# Reading a Helical Binder Against a Cysteine-Rich Target

The target is a TNFR-Cys domain-containing protein from Mugilogobius chulae, possibly one domain of it. TNFR-Cys domains are cysteine-rich folds typically held together by disulfide bonds.

Target sequence: MSMRSLPHCGHQVLHGGLGSRCVPCENGTYMDKPNGELKCLLCSVCHSGRGLTQLQPCTSKANTICGARSGFFCQNFRESSASCEVAQKHSSCSPGQRVQKPGTSSSDTECEDCPEGYFSPAGFNCTAWTVCPEAHLEVRPGTKQEDVVCGGGGAGSRSHFI

Starting binder, a 63-residue minibinder: QNQQQSKEERAEMLRRKMEKAERQLKRLKKHGKDLSPEVMEYYKKDYEEQKKIYEEFMKENNQ

Computed backbone of the complex, before any changes:
Amino acid sequence: MSMRSLPHCGHQVLHGGLGSRCVPCENGTYMDKPNGELKCLLCSVCHSGRGLTQLQPCTSKANTICGARSGFFCQNFRESSASCEVAQKHSSCSPGQRVQKPGTSSSDTECEDCPEGYFSPAGFNCTAWTVCPEAHLEVRPGTKQEDVVCGGGGAGSRSHFI
Amino acid sequence: QNQQQSKEERAEMLRRKMEKAERQLKRLKKHGKDLSPEVMEYYKKDYEEQKKIYEEFMKENNQ
């Protein structure tokens, strides 16, 4: 028979006439404050579907601490628990852009367009267009995504104008 | 010039992000005595990444 459970805690002093009693919280629960709390709290779960990973497991005295997964950044940080509540995947940059600021666990990737005269085929870094030699014709003009294509050296025919 | 002013604004934004991460780390060190070394390393890594980003931007744009 179970009458009434004593409050669970890591270290709790009960008020009243029969002295102090403190028991460890059961698995899956914790108490992170001394004194005054009557009931252990449920441990948080770091859901991978919210972009989270476990930094520290729950113990009887401390809740779970979640951080952003690798490749994610924290959108909602709860400072009181030092834990992230939701994280979002880092943005990728498109061809024609470069990574101006790489993503971190607290901030997203920032991208910027390549400057004129440069291209970025993979969206990571900008490279200057090739400068065709004087004897070669520009077969295809450069874009932000692709380099200039030069004609072959020698007596080849022109292929196309733009 | 607009390009110089934009670089200065970005430098300030990056500096503020680095400083925010530093203050967070300092607060956790003072008030988070029960945090594991792994948790502290995670937040230290974030500060170091923000600092590296700021320092690399300043190096690239030091004229």

Every structure and every verdict on binding here is computed, not measured in a laboratory.

## The starting design and how it sits

Two binder helices joined by a short loop lie across the target. On helix 2, V39 and Y42 cover a nonpolar patch that includes target L55 and I65, while D46 and Q50 hydrogen-bond to a target loop containing T104, S105 and S106. On helix 1, Q24 rests against target F77, R27 pairs with target E79, and K17 forms a salt bridge with target E110. In the connecting loop, L35 covers target A82 and S36 hydrogen-bonds to target Q56.

Each variant below is compared with the parent, the best design so far.

## The aromatic anchor and the F77 edge

Problem: The first variant combines Q24L on helix 1 with Y42F on helix 2. How does the pair fare?

Solution: Predicted affinity falls sharply, and the parent stays. In the parent, Q24 lies against target F77, and Y42 covers target L55, G67 and S105 while its side chain hydrogen-bonds to the backbone of target A68. The variant has no reliable predicted placement, so there are no new contacts to read and the blame cannot be divided.

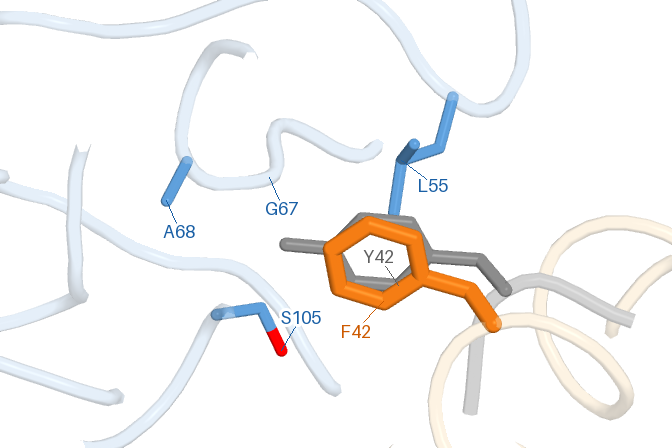
Y42F near target residues L55, G67, A68 and S105, with the old side chain in gray, the new one in orange and the target in blue. Here and below, any dashes link polar atoms that lie close in one sampled model; the text follows the consensus of the predictions, so the two can differ.

Problem: Now Y42 changes alone, to glutamine: Y42Q. Can a polar chain stand in for the ring?

Solution: Predicted affinity falls, and Y42 is kept. Q42 holds no lasting contact with the target, and the whole binder shifts. K20 gains hydrogen bonds to the backbones of target C74 and S106, but L14 loses target K101 and S36 loses its backbone bond to target Q56. The likely reason is that glutamine lacks the aromatic surface that covers L55.

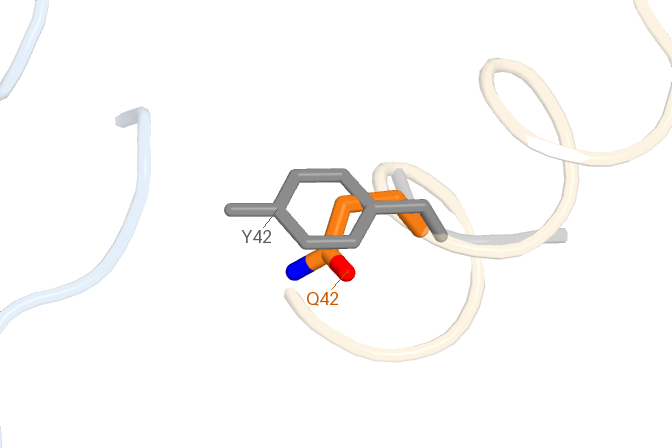
Y42Q, with the old binder laid onto the new pose; no target residue is close enough to be drawn.

Problem: Back on helix 1, the next substitution is Q24R, on its own. What does a longer, positive side chain do?

Solution: Predicted affinity rises, and R24 joins the parent. Yet the listed contact is the same before and after: Q24 and R24 both rest against target F77. The contacts do not explain the gain.

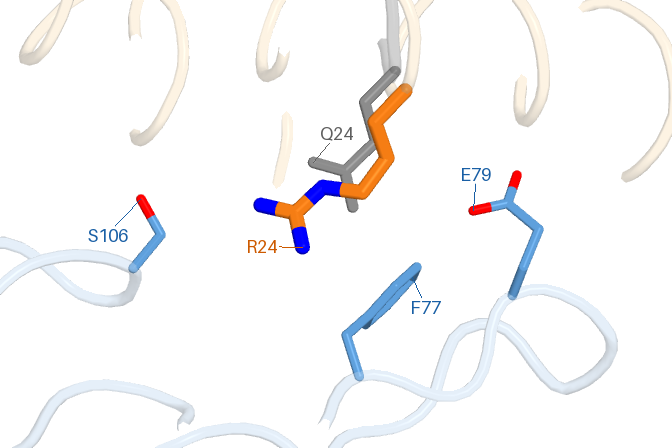
Q24R near target residues F77, E79 and S106.

## The serine loop and the binder's turn

Problem: D46 sits on helix 2. What follows from D46G, which removes its side chain?

Solution: Here predicted affinity falls sharply, so D46 remains. In the parent it hydrogen-bonds to target S105 and S106; G46 only grazes S105, and I53 loses its contact with target P102. Glycine has no side chain with which to hold the serines, which probably accounts for much of the drop.

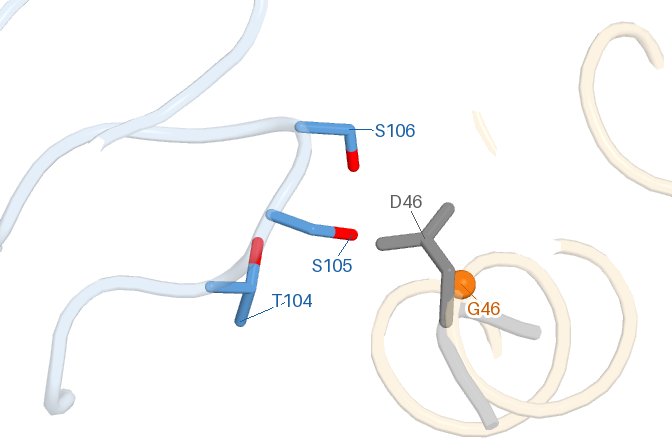
D46G near target residues T104, S105 and S106.

Problem: Two substitutions arrive together: G32R in the loop and Q50H on helix 2. Do they help or hurt?

Solution: Predicted affinity rises, and both are carried forward. G32 makes no lasting contact, whereas the side chain of R32 hydrogen-bonds to the backbone of target S80. Q50 bonds to target T104, S106 and S107; H50 keeps the first two, gives up S107 and lies against T104. The added contact from R32 may contribute, but neither substitution is tested alone.

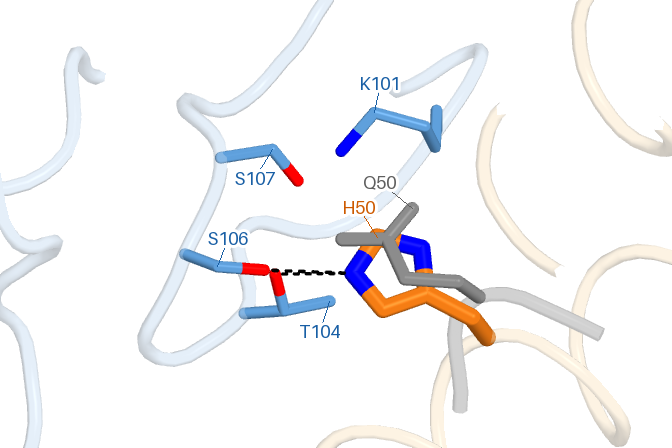
Q50H near target residues K101, T104, S106 and S107.

## The F77, E79 and A82 patch

Problem: Position 28, on helix 1, changes from leucine to tyrosine: L28Y. What does the ring with its hydroxyl bring?

Solution: Predicted affinity is essentially unchanged, and the parent keeps L28. Y28 still covers target F77 and A82, and adds hydrogen bonds to both the side chain and the backbone of target E79. R24 gains a salt bridge with E79, while R27 no longer lies against that residue, though its salt bridge remains. Perhaps the new bonds partly replace contacts already serving E79.

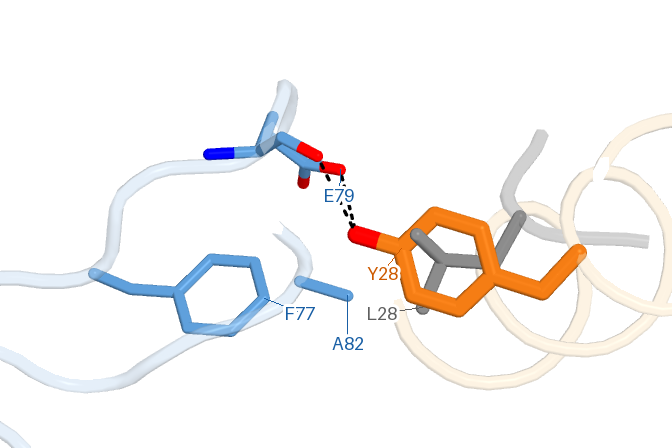
L28Y near target residues F77, E79 and A82.

Problem: R10D, M13R and L28R on helix 1 come with S36N in the loop. Where does this reshuffling of charge lead?

Solution: There is no clear change in predicted affinity, and none of the four is kept. R10 has a salt bridge with target E110; D10 instead hydrogen-bonds to target Q100, while R13 takes up the pairing with E110. That exchange of charge may help explain the level result. R28 keeps A82 but loses F77, and N36 touches Q56 without the former hydrogen bonds.

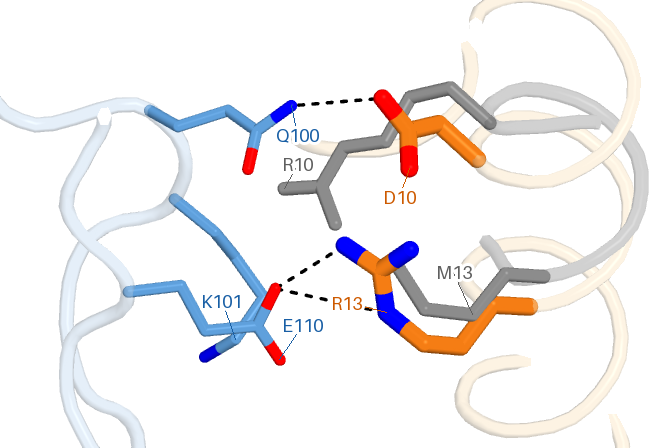
R10D and M13R near target residues Q100, K101 and E110.

Problem: The next variant joins R27Y and L28M on helix 1 to E38Y and I53T on helix 2. Is the new mix an improvement?

Solution: Predicted affinity falls, and the parent is retained. Y27 lies against target E79 and S80 but cannot keep R27's salt bridge with E79, a plausible cost. M28 still covers F77 and A82, Y38 newly meets L55, and T53 keeps K101 but loses P102. The group does not show which substitution matters most.

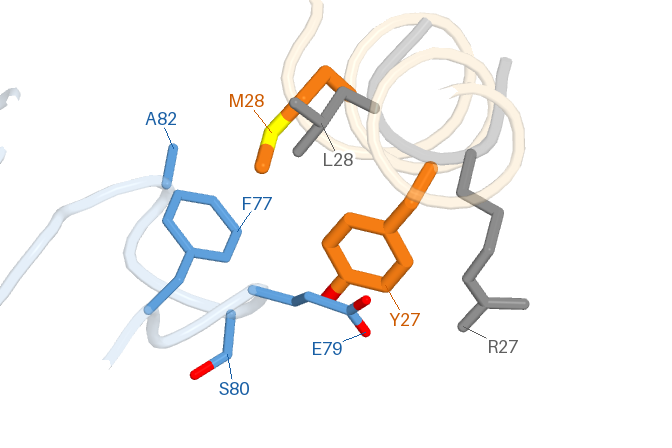
L28M and R27Y near target residues F77, E79, S80 and A82.

Problem: L28Y returns, this time with Q1S at the binder's loose start. Does the companion alter the picture?

Solution: Predicted affinity again stays level, and neither substitution is adopted. Position 1 has no lasting target contact in either form. Y28 repeats its earlier pattern, covering F77 and A82 and hydrogen-bonding to E79, so position 1 is probably a bystander.

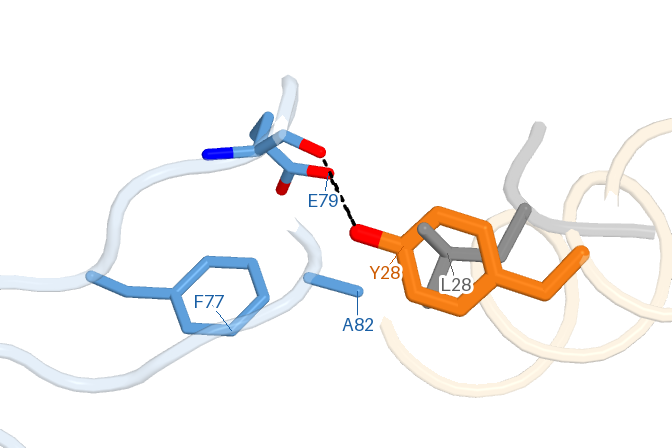
L28Y near target residues F77, E79 and A82.

Problem: Four substitutions span the binder: L28I on helix 1, L35K in the loop, and D46H and H50N on helix 2. Does the interface hold?

Solution: Predicted affinity falls sharply, and all four are dropped. The parent's L28 and L35 cover target A82, while D46 and H50 hydrogen-bond within the serine loop. The variant has no dependable placement. A charged lysine is a poor match for L35's nonpolar contact, which may contribute, but the four effects cannot be separated.

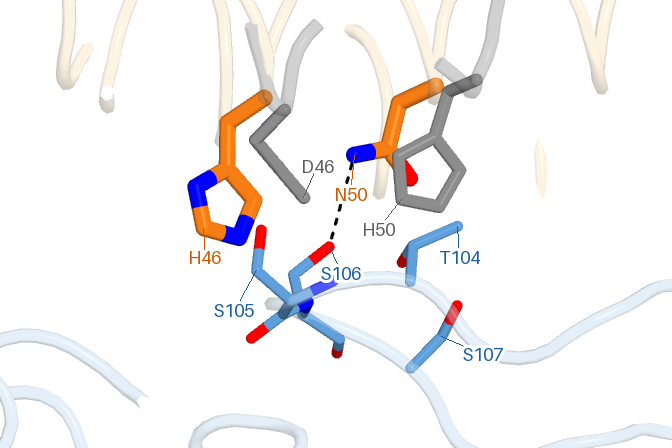
D46H and H50N near target residues T104, S105, S106 and S107.

## The charged K101 and E110 edge

Problem: K17D on helix 1 reverses a charge, and K52A on helix 2 removes one. What is the net effect?

Solution: Predicted affinity holds steady, and the parent stands. K17 pairs with target E110; D17 pairs with target K101 instead, but now sits near E110, which carries the same negative charge. R10 also loses its salt bridge with E110. One attraction appears to be exchanged for another. Position 52 touches nothing in either form.

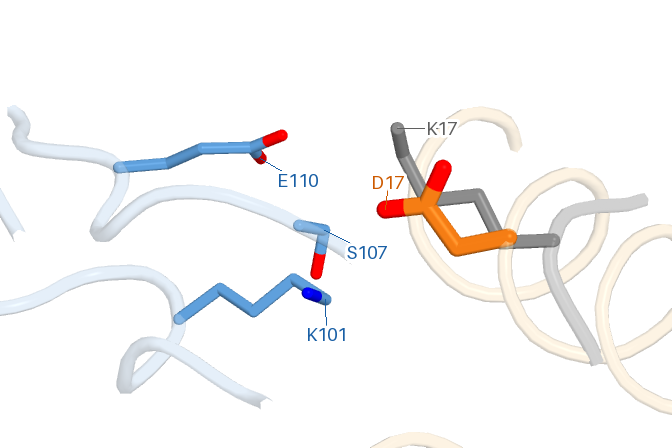
K17D near target residues K101, S107 and E110.

Problem: R10I and R24G on helix 1 combine with E38K and Y42F on helix 2. How much does this broader change cost?

Solution: Predicted affinity barely moves, and the parent is unchanged. I10 keeps Q100 but loses the salt bridge with E110, and G24 loses F77. F42 gives up the hydrogen bond to A68's backbone yet still covers L55 and G67, and also reaches S105. The retained aromatic ring may be why Y42F is tolerated in this combination.

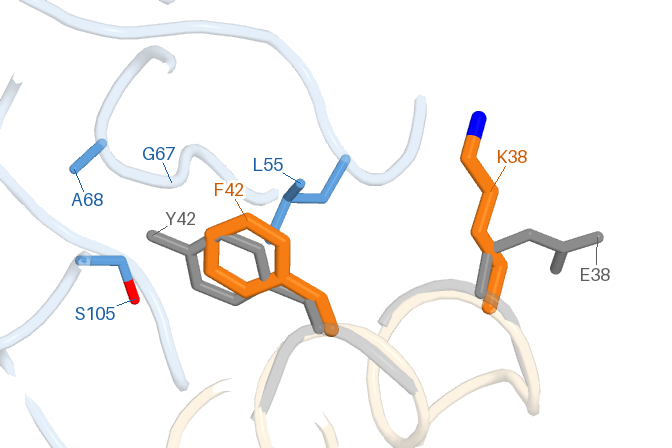
Y42F and E38K near target residues L55, G67, A68 and S105.

## The central patch revisited

Problem: L28F on helix 1 comes with E38I, H50N and E56Q on helix 2. Does a plain aromatic ring suit position 28 in this company?

Solution: Predicted affinity falls, and nothing is carried over. F28 covers F77, E79 and A82, so its own contacts look sound. N50, however, only grazes T104 and S106, where H50 hydrogen-bonds to both, and D46 loses its bond to the backbone of S106. Weaker polar contacts in the serine loop are a possible cause, not an isolated one.

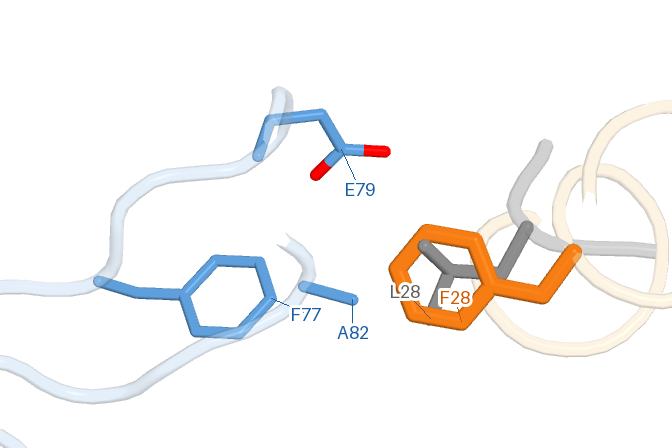
L28F near target residues F77, E79 and A82.

Problem: R32H and L35M change the loop, while V39L and Y43E change helix 2. Can the central surface absorb all four?

Solution: Predicted affinity falls sharply, and the parent survives intact. There, V39 covers L55, Q56 and I65, while Y43 lies against F77 and hydrogen-bonds to the backbone of A82. The variant has no trustworthy placement. Putting E43's negative charge beside nonpolar F77 is a likely problem, though the other three may share it.

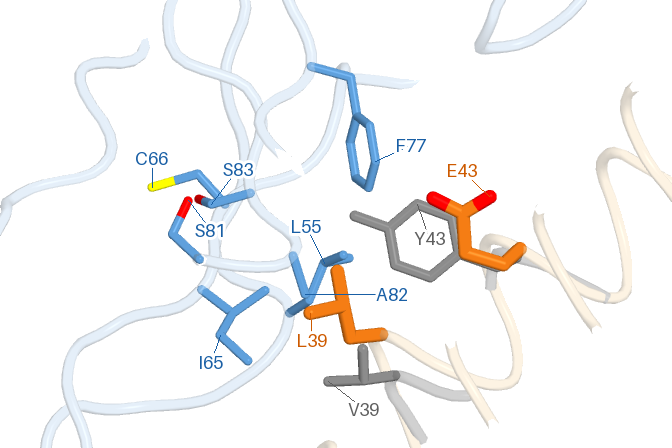
V39L and Y43E, with the variant laid onto the earlier design's pose, near target residues L55, I65, C66, F77, S81, A82 and S83.

## Across the edge and back to the centre

Problem: L14W places a large aromatic ring on helix 1. Is the extra bulk useful?

Solution: Predicted affinity is about level, and L14 stays. W14 leaves K101, lies against S107 and hydrogen-bonds to E110. R10 gains a salt bridge with E112, and H50 regains S107. The extra contacts bring no clear gain, and the contact pattern does not say why.

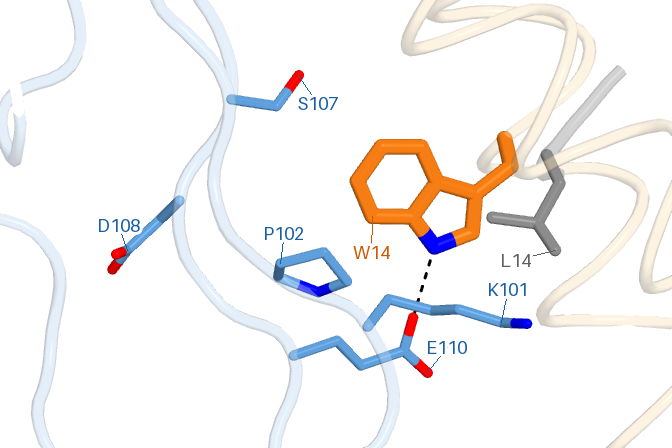
L14W near target residues K101, P102, S107, D108 and E110.

Problem: R10Q and M13F on helix 1 join S36L in the loop and F57N on helix 2. Which way does the balance tip?

Solution: Neither way: predicted affinity is nearly the same, and the parent remains. Q10 loses the salt bridge with E110 but hydrogen-bonds to Q100, while F13 now lies against E110. L36 keeps its backbone bond to Q56 without the side-chain one, and N57 reaches K101. Gains and losses may offset one another.

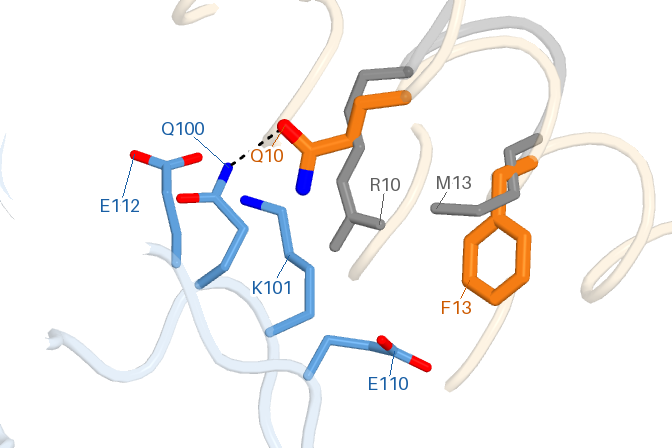
R10Q and M13F near target residues Q100, K101, E110 and E112.

Problem: R10Q and L28Y on helix 1 are paired with Y43F and E49D on helix 2. What does this combination do?

Solution: Predicted affinity rises, and all four enter the parent. Y28 again covers F77 and A82 and hydrogen-bonds to E79, with R24 joining in a salt bridge. F43 loses the bond to A82's backbone but lies against both F77 and A82, a nonpolar match that may help. D49 rests against T104, and Q10 only brushes Q100. L28Y alone is neutral earlier, so the gain depends on something more, but no variant isolates it.

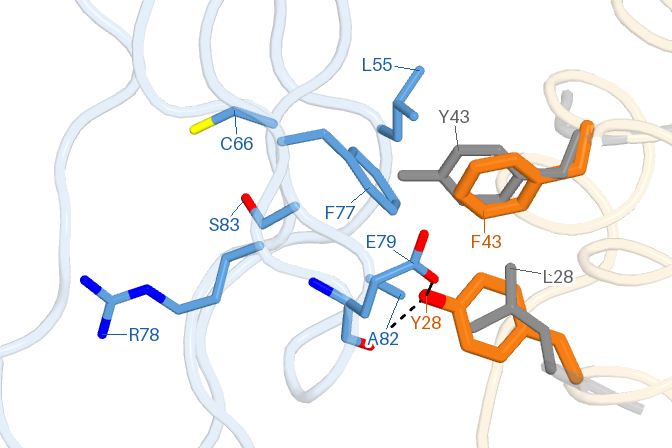
L28Y and Y43F near target residues L55, C66, F77, R78, E79, A82 and S83.

## The final design

This last parent is the best design overall, with predicted affinity far above the start. It carries R10Q, Q24R, L28Y, G32R, Y43F, E49D and Q50H.

Final binder sequence: QNQQQSKEEQAEMLRRKMEKAERRLKRYKKHRKDLSPEVMEYFKKDYEDHKKIYEEFMKENNQ

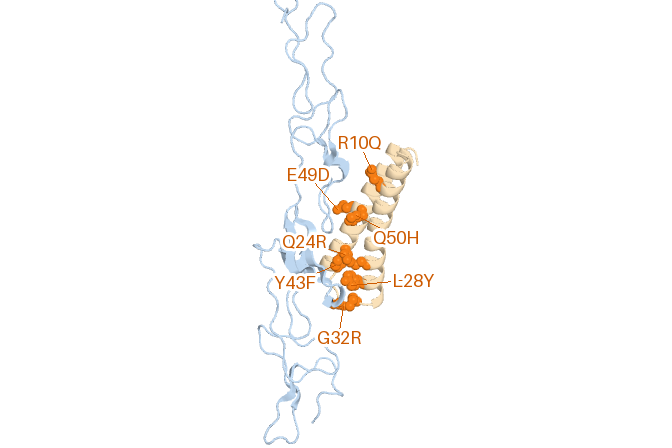
The whole final complex, with the target in pale blue, the binder in pale orange and the side chains that differ from the start as orange spheres.

## What this target wants from a binder

The clearest single-substitution lessons are on helix 2. The predictions favor an aromatic ring at position 42, over target L55 and G67: glutamine fails there, while phenylalanine is tolerated in one combination but not in another. They also favor aspartate at 46, facing S105 and S106; glycine is costly.

Around F77 and A82, they favor nonpolar or aromatic surface. Tyrosine at 28 is neutral alone and fits the final combination, where phenylalanine at 43 also appears. Glutamate at 43 and lysine at 35 occur only in failed groups, so caution is sensible, not certainty. Valine at 39 suits the patch around L55 and I65.

Near acidic E79, arginine at 24 is favored, and arginine at 27 supplies a salt bridge. Arginine at 32 and histidine at 50 help as a pair; asparagine at 50 appears only in groups that lose affinity. The edge near K101 and E110 is more forgiving: positions 10, 13, 14 and 17 accept varied chemistry with little predicted change. Above all, avoid stripping the ring from 42 or the acid from 46.